The target is a UTRA domain-containing protein from Yersinia alsatica, possibly just one domain of it. Its site is an exposed strand edge flanked by helices.

Target sequence: MVRSDPYALISDLIEKNYGVKSKEVRQTITAVGVSPKIAKVLGVEPGSPALRIVRRYVDHNGETFVMTISIHPADRYACSIVLRPQS

Starting minibinder: EEIIASAAEEEDEILEAAKKRGAVAARFYRKKGSKKVLVHYVILLPKNKEKAKKILKLIKEKFSQ

Folding the sequences together gives this model.
């Protein structure tokens, strides 16, 4: 999480400044095509594949207090997850 | 917050949707060398807008490195 999540510090800053602790972070990953405007900025083809990662930082009341959205061109990013058997 | 996530399909609309809902938001780019390699949107659903603006400034400084 910390290694592939540049926003771990963001959660700490928000806690210190808002006084709100996150209970969980809800992450949604969606395959999207890069919009023409962002494609120009990132130097990729418009409509090329990308991962859109939405993170909702949820407090203990079930309310989202921070949302982040990231657009990762697929040729520059891969999401890797290690799953371990429980017993 | 679902309305803001739906606006993410039109990236420039994310910031407007956030402002319309009373949120404080900013767009950041991560760079590798001189090349921008990804884009981030940070949306703060405020209790205090002045604190939210200060937090966004701090985040921007961290991303400028």
């Amino acid at each position: 999480m910390v290694r592939s999540d540049p926003y771990a510090l963001i959660s700490d800053l928000i806690e210190k400044n808002y006084g709100v602790k996150s209970k969980e972070v809800r992450q949604t990953i969606t395959a999207v095509g890069v919009s023409p405007k962002i494609a120009k900025v990132l130097g990729v083809e418009p409509g090329s594949p990308a991962l859109r990662i939405v993170r909702r930082y949820v407090d203990h009341n079930g309310e989202t207090f921070v949302m982040t959205i990231s657009i990762h061109p697929a040729d520059r990013y891969a999401c890797s997850i290690v799953l371990r058997p429980q017993s | 917050e679902e309305i803001i996530a739906s606006a993410a399909e039109e990236e420039d609309e994310i910031l407007e949707a956030a402002k319309k809902r009373g949120a404080v938001a900013a767009r950041f780019y991560r760079k590798k060398g001189s090349k921008k390699v990804l884009v981030h949107y940070v949306i703060l659903l405020p209790k205090n807008k002045e604190k939210a603006k200060k937090i966004l400034k701090l985040i921007k400084e961290k991303f400028s490195q």

The binder's second strand pairs with the target's strand from Phe65 to Ile71, while its second helix lies against the target helix running from Pro6 to Tyr18. All structures and binding outcomes here are computed, not measured in the lab. Each design changes the baseline, the best binder so far, and is compared with it.

## Design 1

How would A5M and L45W change the interaction with the target?

They are predicted to strengthen it, and become the baseline. In the binder's loops, Ala5 only grazes the target, whereas Met5 rests on target Met67. Trp45 keeps leucine's backbone pairing with target Phe65 and spreads over Val66 and Met67. Larger nonpolar side chains plausibly cover this patch better, though neither change is tested alone.

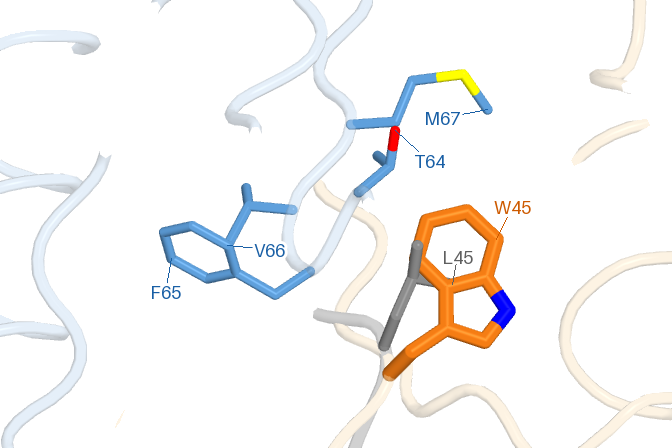
L45W beside target Phe65, Val66 and Met67, with the old side chain gray, the new one orange and target residues blue. Dashes in these pictures mark polar contacts in a single prediction; the text goes by what most predictions agree on, which may be fewer bonds.

## Design 2

Would L38E be a gain or a loss for binding?

A predicted gain, and it joins the baseline. Leu38, on the binder's pairing strand, lies against target His72. Glutamate keeps that contact and adds a hydrogen bond to the histidine, which leucine's side chain cannot make. That polar match probably explains the benefit.

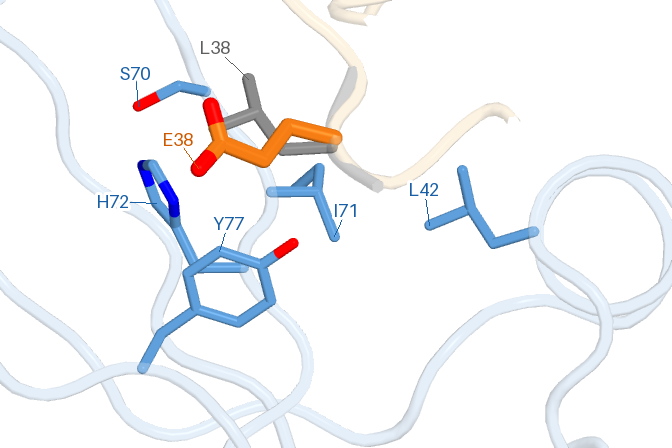
L38E near target Ser70, His72 and Tyr77.

## Design 3

Is binding lost with I43T and L44I?

No, in the model it is preserved, and the baseline stays. On the binder's pairing strand, Thr43 retains isoleucine's backbone bond to target Met67, and Ile44 meets target Val66 as leucine does. Both newcomers are beta-branched, a shape that suits strands.

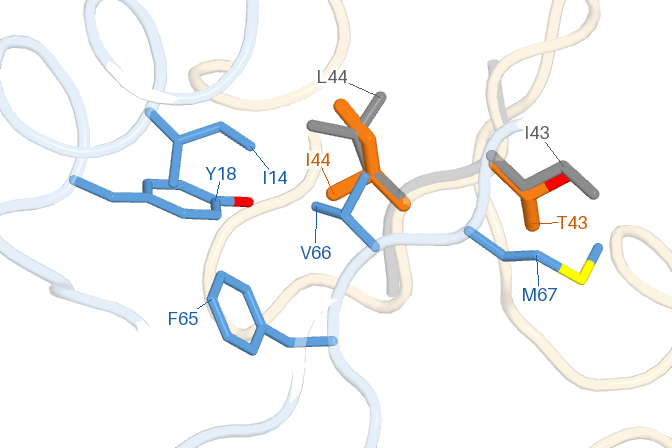
I43T and L44I near target Val66 and Met67.

## Design 4

What would K36R, H40F, Y41D and P46L do to the interaction?

They are expected to weaken it and are dropped. Binder Arg36 adds a backbone bond to target Arg76, Leu46 reaches target Phe65, and Phe40 sits on target Ser70 as histidine does. Asp41 remains paired with target Ile69 but loses tyrosine's packing against it. Replacing a ring with a charge beside this nonpolar residue is a plausible cost, though not an isolated one.

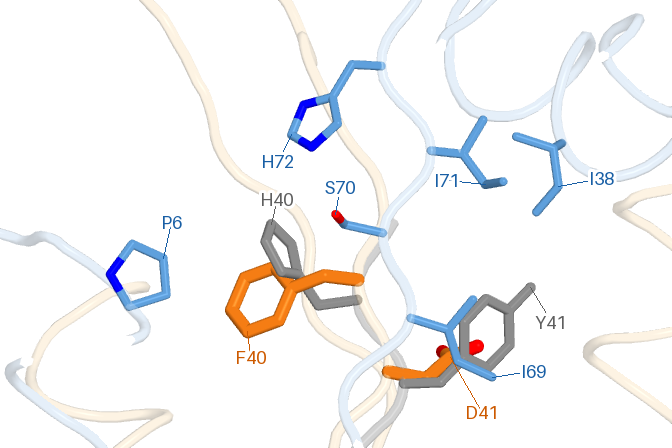
H40F and Y41D near target Ile69, Ser70 and Ile71.

## Design 5

Would Y29W, V39A, L44I and P46K be a gain or a loss?

A computed gain, and all are carried forward. On the binder's first strand, Tyr29 touches only target Val41, while tryptophan spans Ile38, Val41 and Leu42. Binder Ala39 gives up valine's contact with Leu42 but stays paired with target Ile71. The smaller residue may make room for the larger ring. Binder Ile44 and Lys46 keep their predecessors' partners, target Val66 and Tyr18.

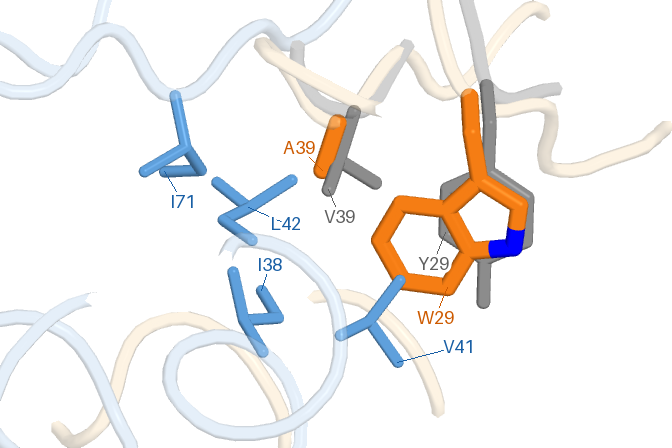
Y29W and V39A against target Ile38, Val41, Leu42 and Ile71.

## Design 6

Is binding lost with Y41F and I55F?

No, it is predicted to hold, leaving the baseline as it is. Binder Phe41 keeps tyrosine's contacts with target Ile69 and adds Ile38, suggesting the hydroxyl is dispensable. In the binder's second helix, Phe55 covers the same target residues as isoleucine: Leu13, Ile14, Asn17 and Tyr18. Binder Lys47 and Asn48 lose their backbone bonds to Tyr18 without an evident net cost.

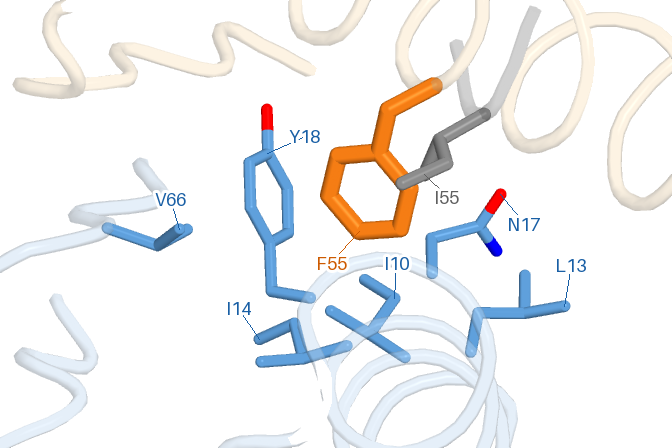
I55F against target Leu13, Ile14, Asn17 and Tyr18.

## Design 7

How would E10N change the interaction?

It likely wouldn't, according to the model, and is not kept. Glu10, in a binder loop, merely brushes target Arg52, and asparagine finds no lasting partner. So peripheral a charge seems to contribute little.

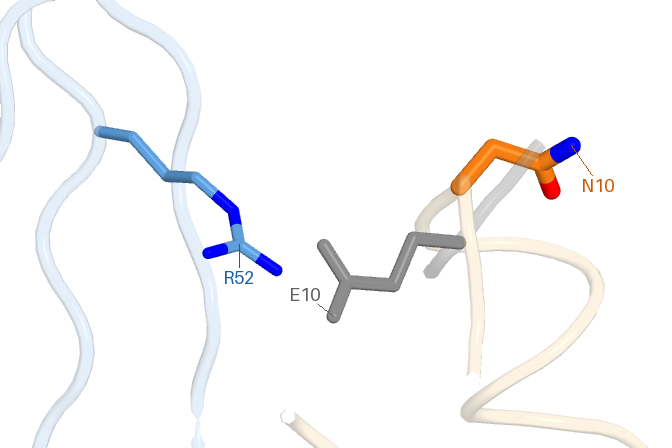
E10N near target Arg52.

## Design 8

Would N48Q and K51N be a gain or a loss?

A predicted loss, so the baseline stands. Binder Asn48, in the loop before the second helix, bonds through its backbone to target Tyr18; glutamine hardly reaches that residue. In the helix, Lys51 lies along target Asn17 and Tyr18 and hydrogen-bonds to Asn17's backbone. The shorter Asn51 keeps only the Tyr18 contact. Either change could loosen this corner.

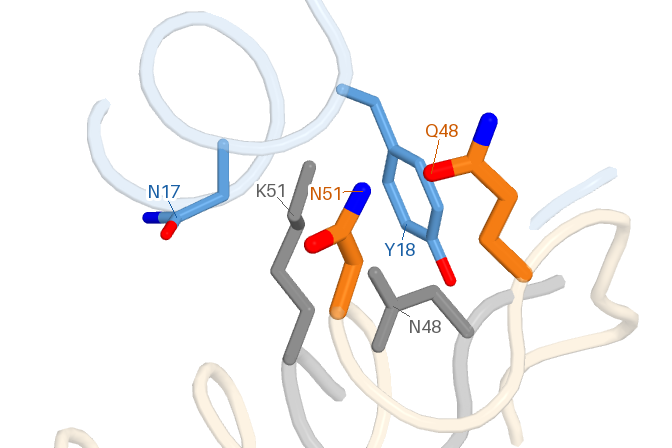
N48Q and K51N beside target Asn17 and Tyr18.

## Design 9

Is binding lost with A52F?

Yes, predicted binding declines, and alanine stays. Ala52, in the binder's second helix, makes a backbone hydrogen bond to target Tyr18. Phenylalanine loses it and scarcely contacts the tyrosine, and binder Lys47's bond to Tyr18 also disappears. A bulky side chain probably prevents the backbone from approaching closely.

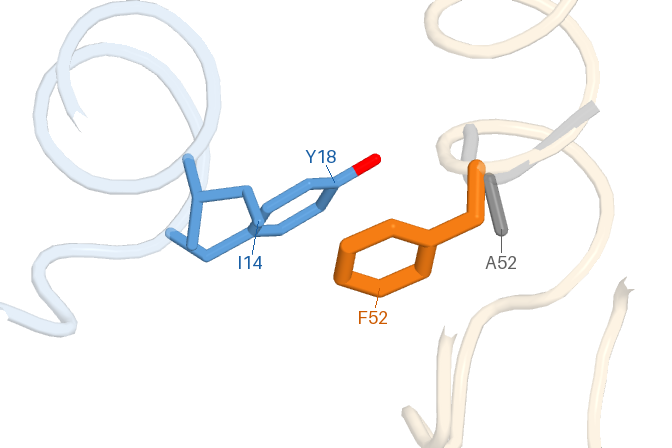
A52F near target Ile14 and Tyr18.

## Design 10

How would V37A and E38D affect the interaction?

They are expected to leave it much the same, and are not adopted. On the binder's pairing strand, Val37 only skims the target, while Ala37 makes a backbone bond to target Arg76. Binder Asp38 preserves glutamate's hydrogen bond and packing with target His72, suggesting that either acid can serve.

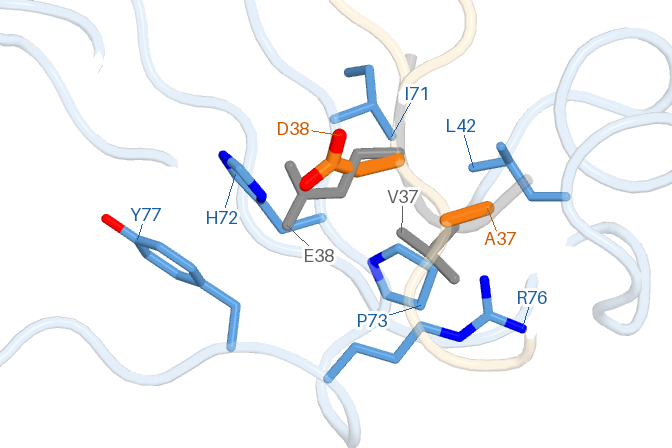
V37A and E38D near target His72, Pro73 and Arg76.

## Design 11

Would I14P and V42Q be a gain or a loss?

A large predicted loss, and both are discarded. In the baseline, Ile14 of the binder's first helix rests on target Ile69, and strand residue Val42 on target Thr68. The new complex cannot be placed with confidence, so its contacts offer no explanation. Proline may break the helix, and glutamine may fit poorly where a compact nonpolar residue sits.

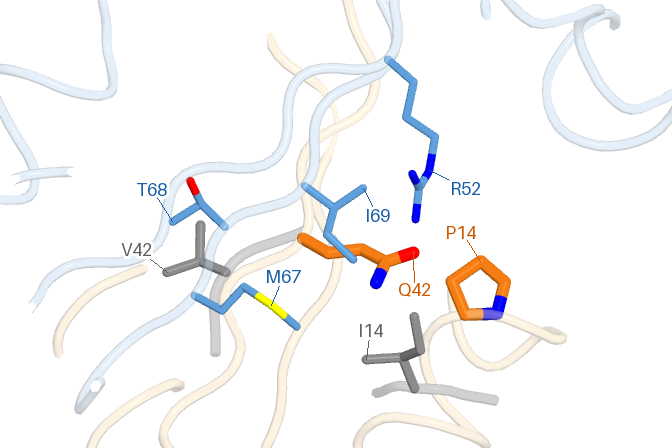
I14P and V42Q with target Thr68 and Ile69.

## Design 12

Is binding lost with R30Y and A39L?

Yes, it declines in the model, and the baseline is retained. On the binder's first strand, neither Arg30 nor Tyr30 steadily engages the target. Binder Leu39 keeps alanine's contacts with target Ile38 and Ile71, but binder Glu11 loses its salt bridge to target Arg52. Leucine may crowd the space near binder Trp29, although the contacts do not establish this.

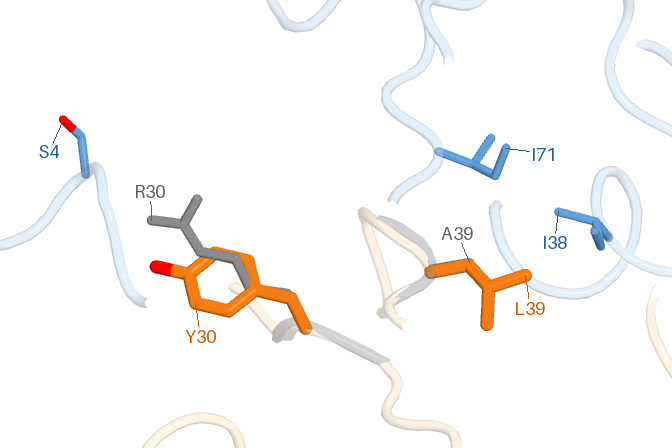
R30Y and A39L with target Ser4, Ile38 and Ile71.

## Design 13

What would I43L do to the interaction?

Little, by prediction, so isoleucine remains. Leucine keeps this binder strand position's backbone bond to target Met67 and adds side-chain packing there, while binder Trp45 loses touch with target Thr64. Since threonine is also tolerated, the backbone seems to matter most here.

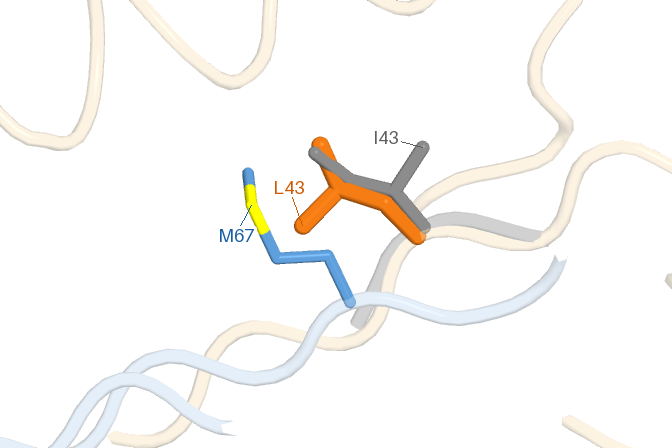
I43L beside target Met67.

## Design 14

Would H40T and A52L be a gain or a loss?

A computed loss, and neither is kept. On the binder's strand, Thr40 exchanges histidine's contact with target Ser70 for packing and a hydrogen bond with target Tyr7. Binder Leu52 touches target Tyr18 but forfeits alanine's backbone bond to it. This echoes A52F and again suggests a need for a small residue, though H40T may contribute.

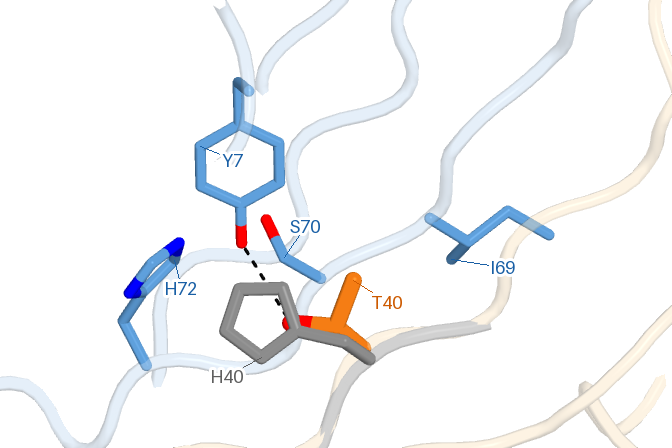
H40T near target Tyr7 and Ser70.

## Design 15

Is binding lost with N48I?

Yes, predicted binding falls sharply, and asparagine stays. In the binder's loop, Ile48 gains nonpolar contact with target Tyr18 and Val20 but loses asparagine's backbone bond to Tyr18. Binder Lys46 and Lys47 also let go of that tyrosine, though Lys51 gains a backbone bond to it. Asparagine often stabilizes turns, so it may hold this loop in a shape that isoleucine cannot.

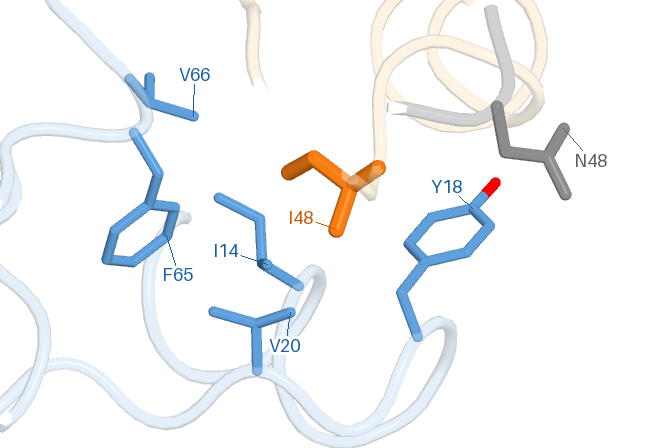
N48I near target Tyr18 and Val20, with the old binder laid onto the new pose.

## Design 16

How would I55Q and I59V change the interaction?

They are predicted to weaken it and are set aside. In the binder's second helix, Gln55 loses isoleucine's contact with target Leu13, while Val59 still meets target Ile10. The backbone bonds from binder Lys47 and Asn48 to target Tyr18 vanish, but they also do so in the tolerated design containing Phe55. Polar glutamine on a largely nonpolar surface is therefore a likelier cause, though the smaller valine may share responsibility.

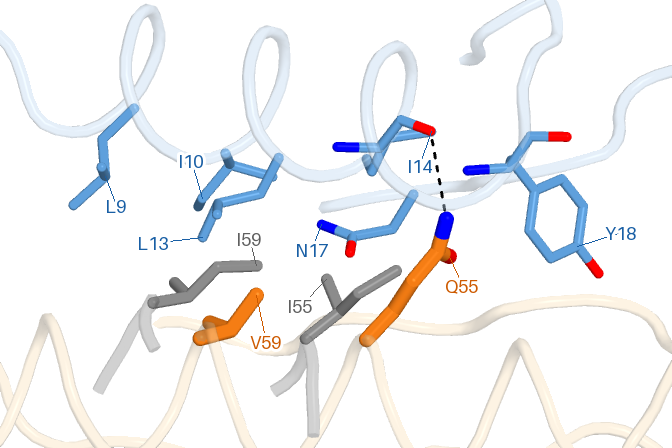
I55Q and I59V against target Ile10, Leu13, Ile14 and Tyr18.

## Design 17

Would I4L, V42N, N48L and I59M be a gain or a loss?

A large loss in the model, leaving the baseline in place. Binder position 4 stays out of steady contact, and Met59 meets target Ile10 as isoleucine does. Binder Asn42 leaves valine's partner, target Thr68, for Ile10. Leu48 retains the backbone bond to target Tyr18 and adds packing on Tyr18 and Phe65, yet binder Lys46 and Lys47 disengage from the tyrosine. A polar residue at 42 and a reshaped loop are both plausible causes, consistent with earlier designs.

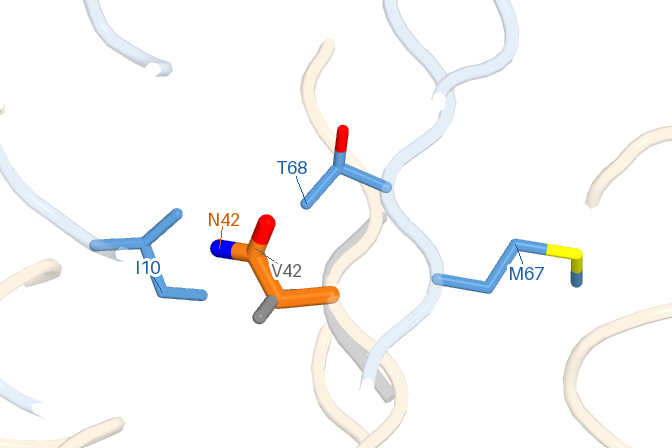
V42N near target Ile10 and Thr68.

## Design 18

Is binding lost with K36R and V37E?

No, it is predicted to improve, and both enter the baseline. At the start of the binder's pairing strand, Arg36 rests on target Val41 as lysine does. Where Val37 makes only glancing contact, glutamate forms a salt bridge with target Arg3, lies against target Arg76 and bonds to it through the backbone. An acid suits these positive neighbors, although its effect is not separated from K36R.

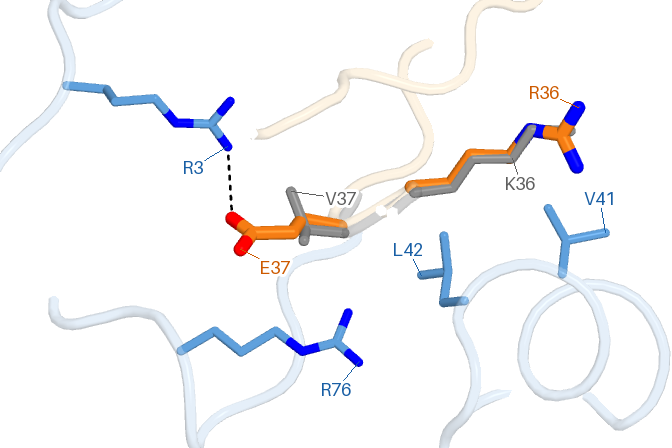
K36R and V37E near target Arg3, Val41 and Arg76.

## What the target favors

Design 18 is the best overall, with a confidently modelled interface and far better predicted binding than the start. It carries A5M, Y29W, K36R, V37E, L38E, V39A, L44I, L45W and P46K.

Final sequence: EEIIMSAAEEEDEILEAAKKRGAVAARFWRKKGSKREEAHYVIIWKKNKEKAKKILKLIKEKFSQ

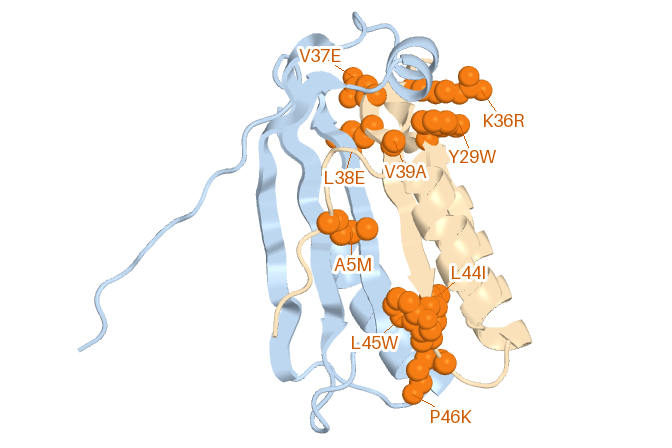
The final complex, with the target pale blue, the binder pale orange and side chains that differ from the start as orange spheres.

The predictions favor a binder strand whose backbone at 39, 41, 43 and 45 pairs with target Ile71, Ile69, Met67 and Phe65. Around it, they favor methionine at binder position 5 and tryptophan at 45 over target Met67, an aromatic ring at 41 against target Ile69, and tryptophan at 29, alongside a small residue at 39, against target Ile38, Val41 and Leu42. Acids at binder 37 and 38 complement target Arg3, Arg76 and His72. Several of these preferences come from changes made together.

Near target Tyr18, the predictions favor asparagine at binder 48, alanine at 52 and a nonpolar residue at 55, with Lys51 reaching target Asn17. Binder positions 10, 43 and 44 tolerate the alternatives tried. The clearest things to avoid are isoleucine at 48 and bulk at 52. With less certainty, the predictions also disfavor polar residues at 42 or 55, aspartate at 41, leucine at 39, replacing His40, and proline in the binder's first helix.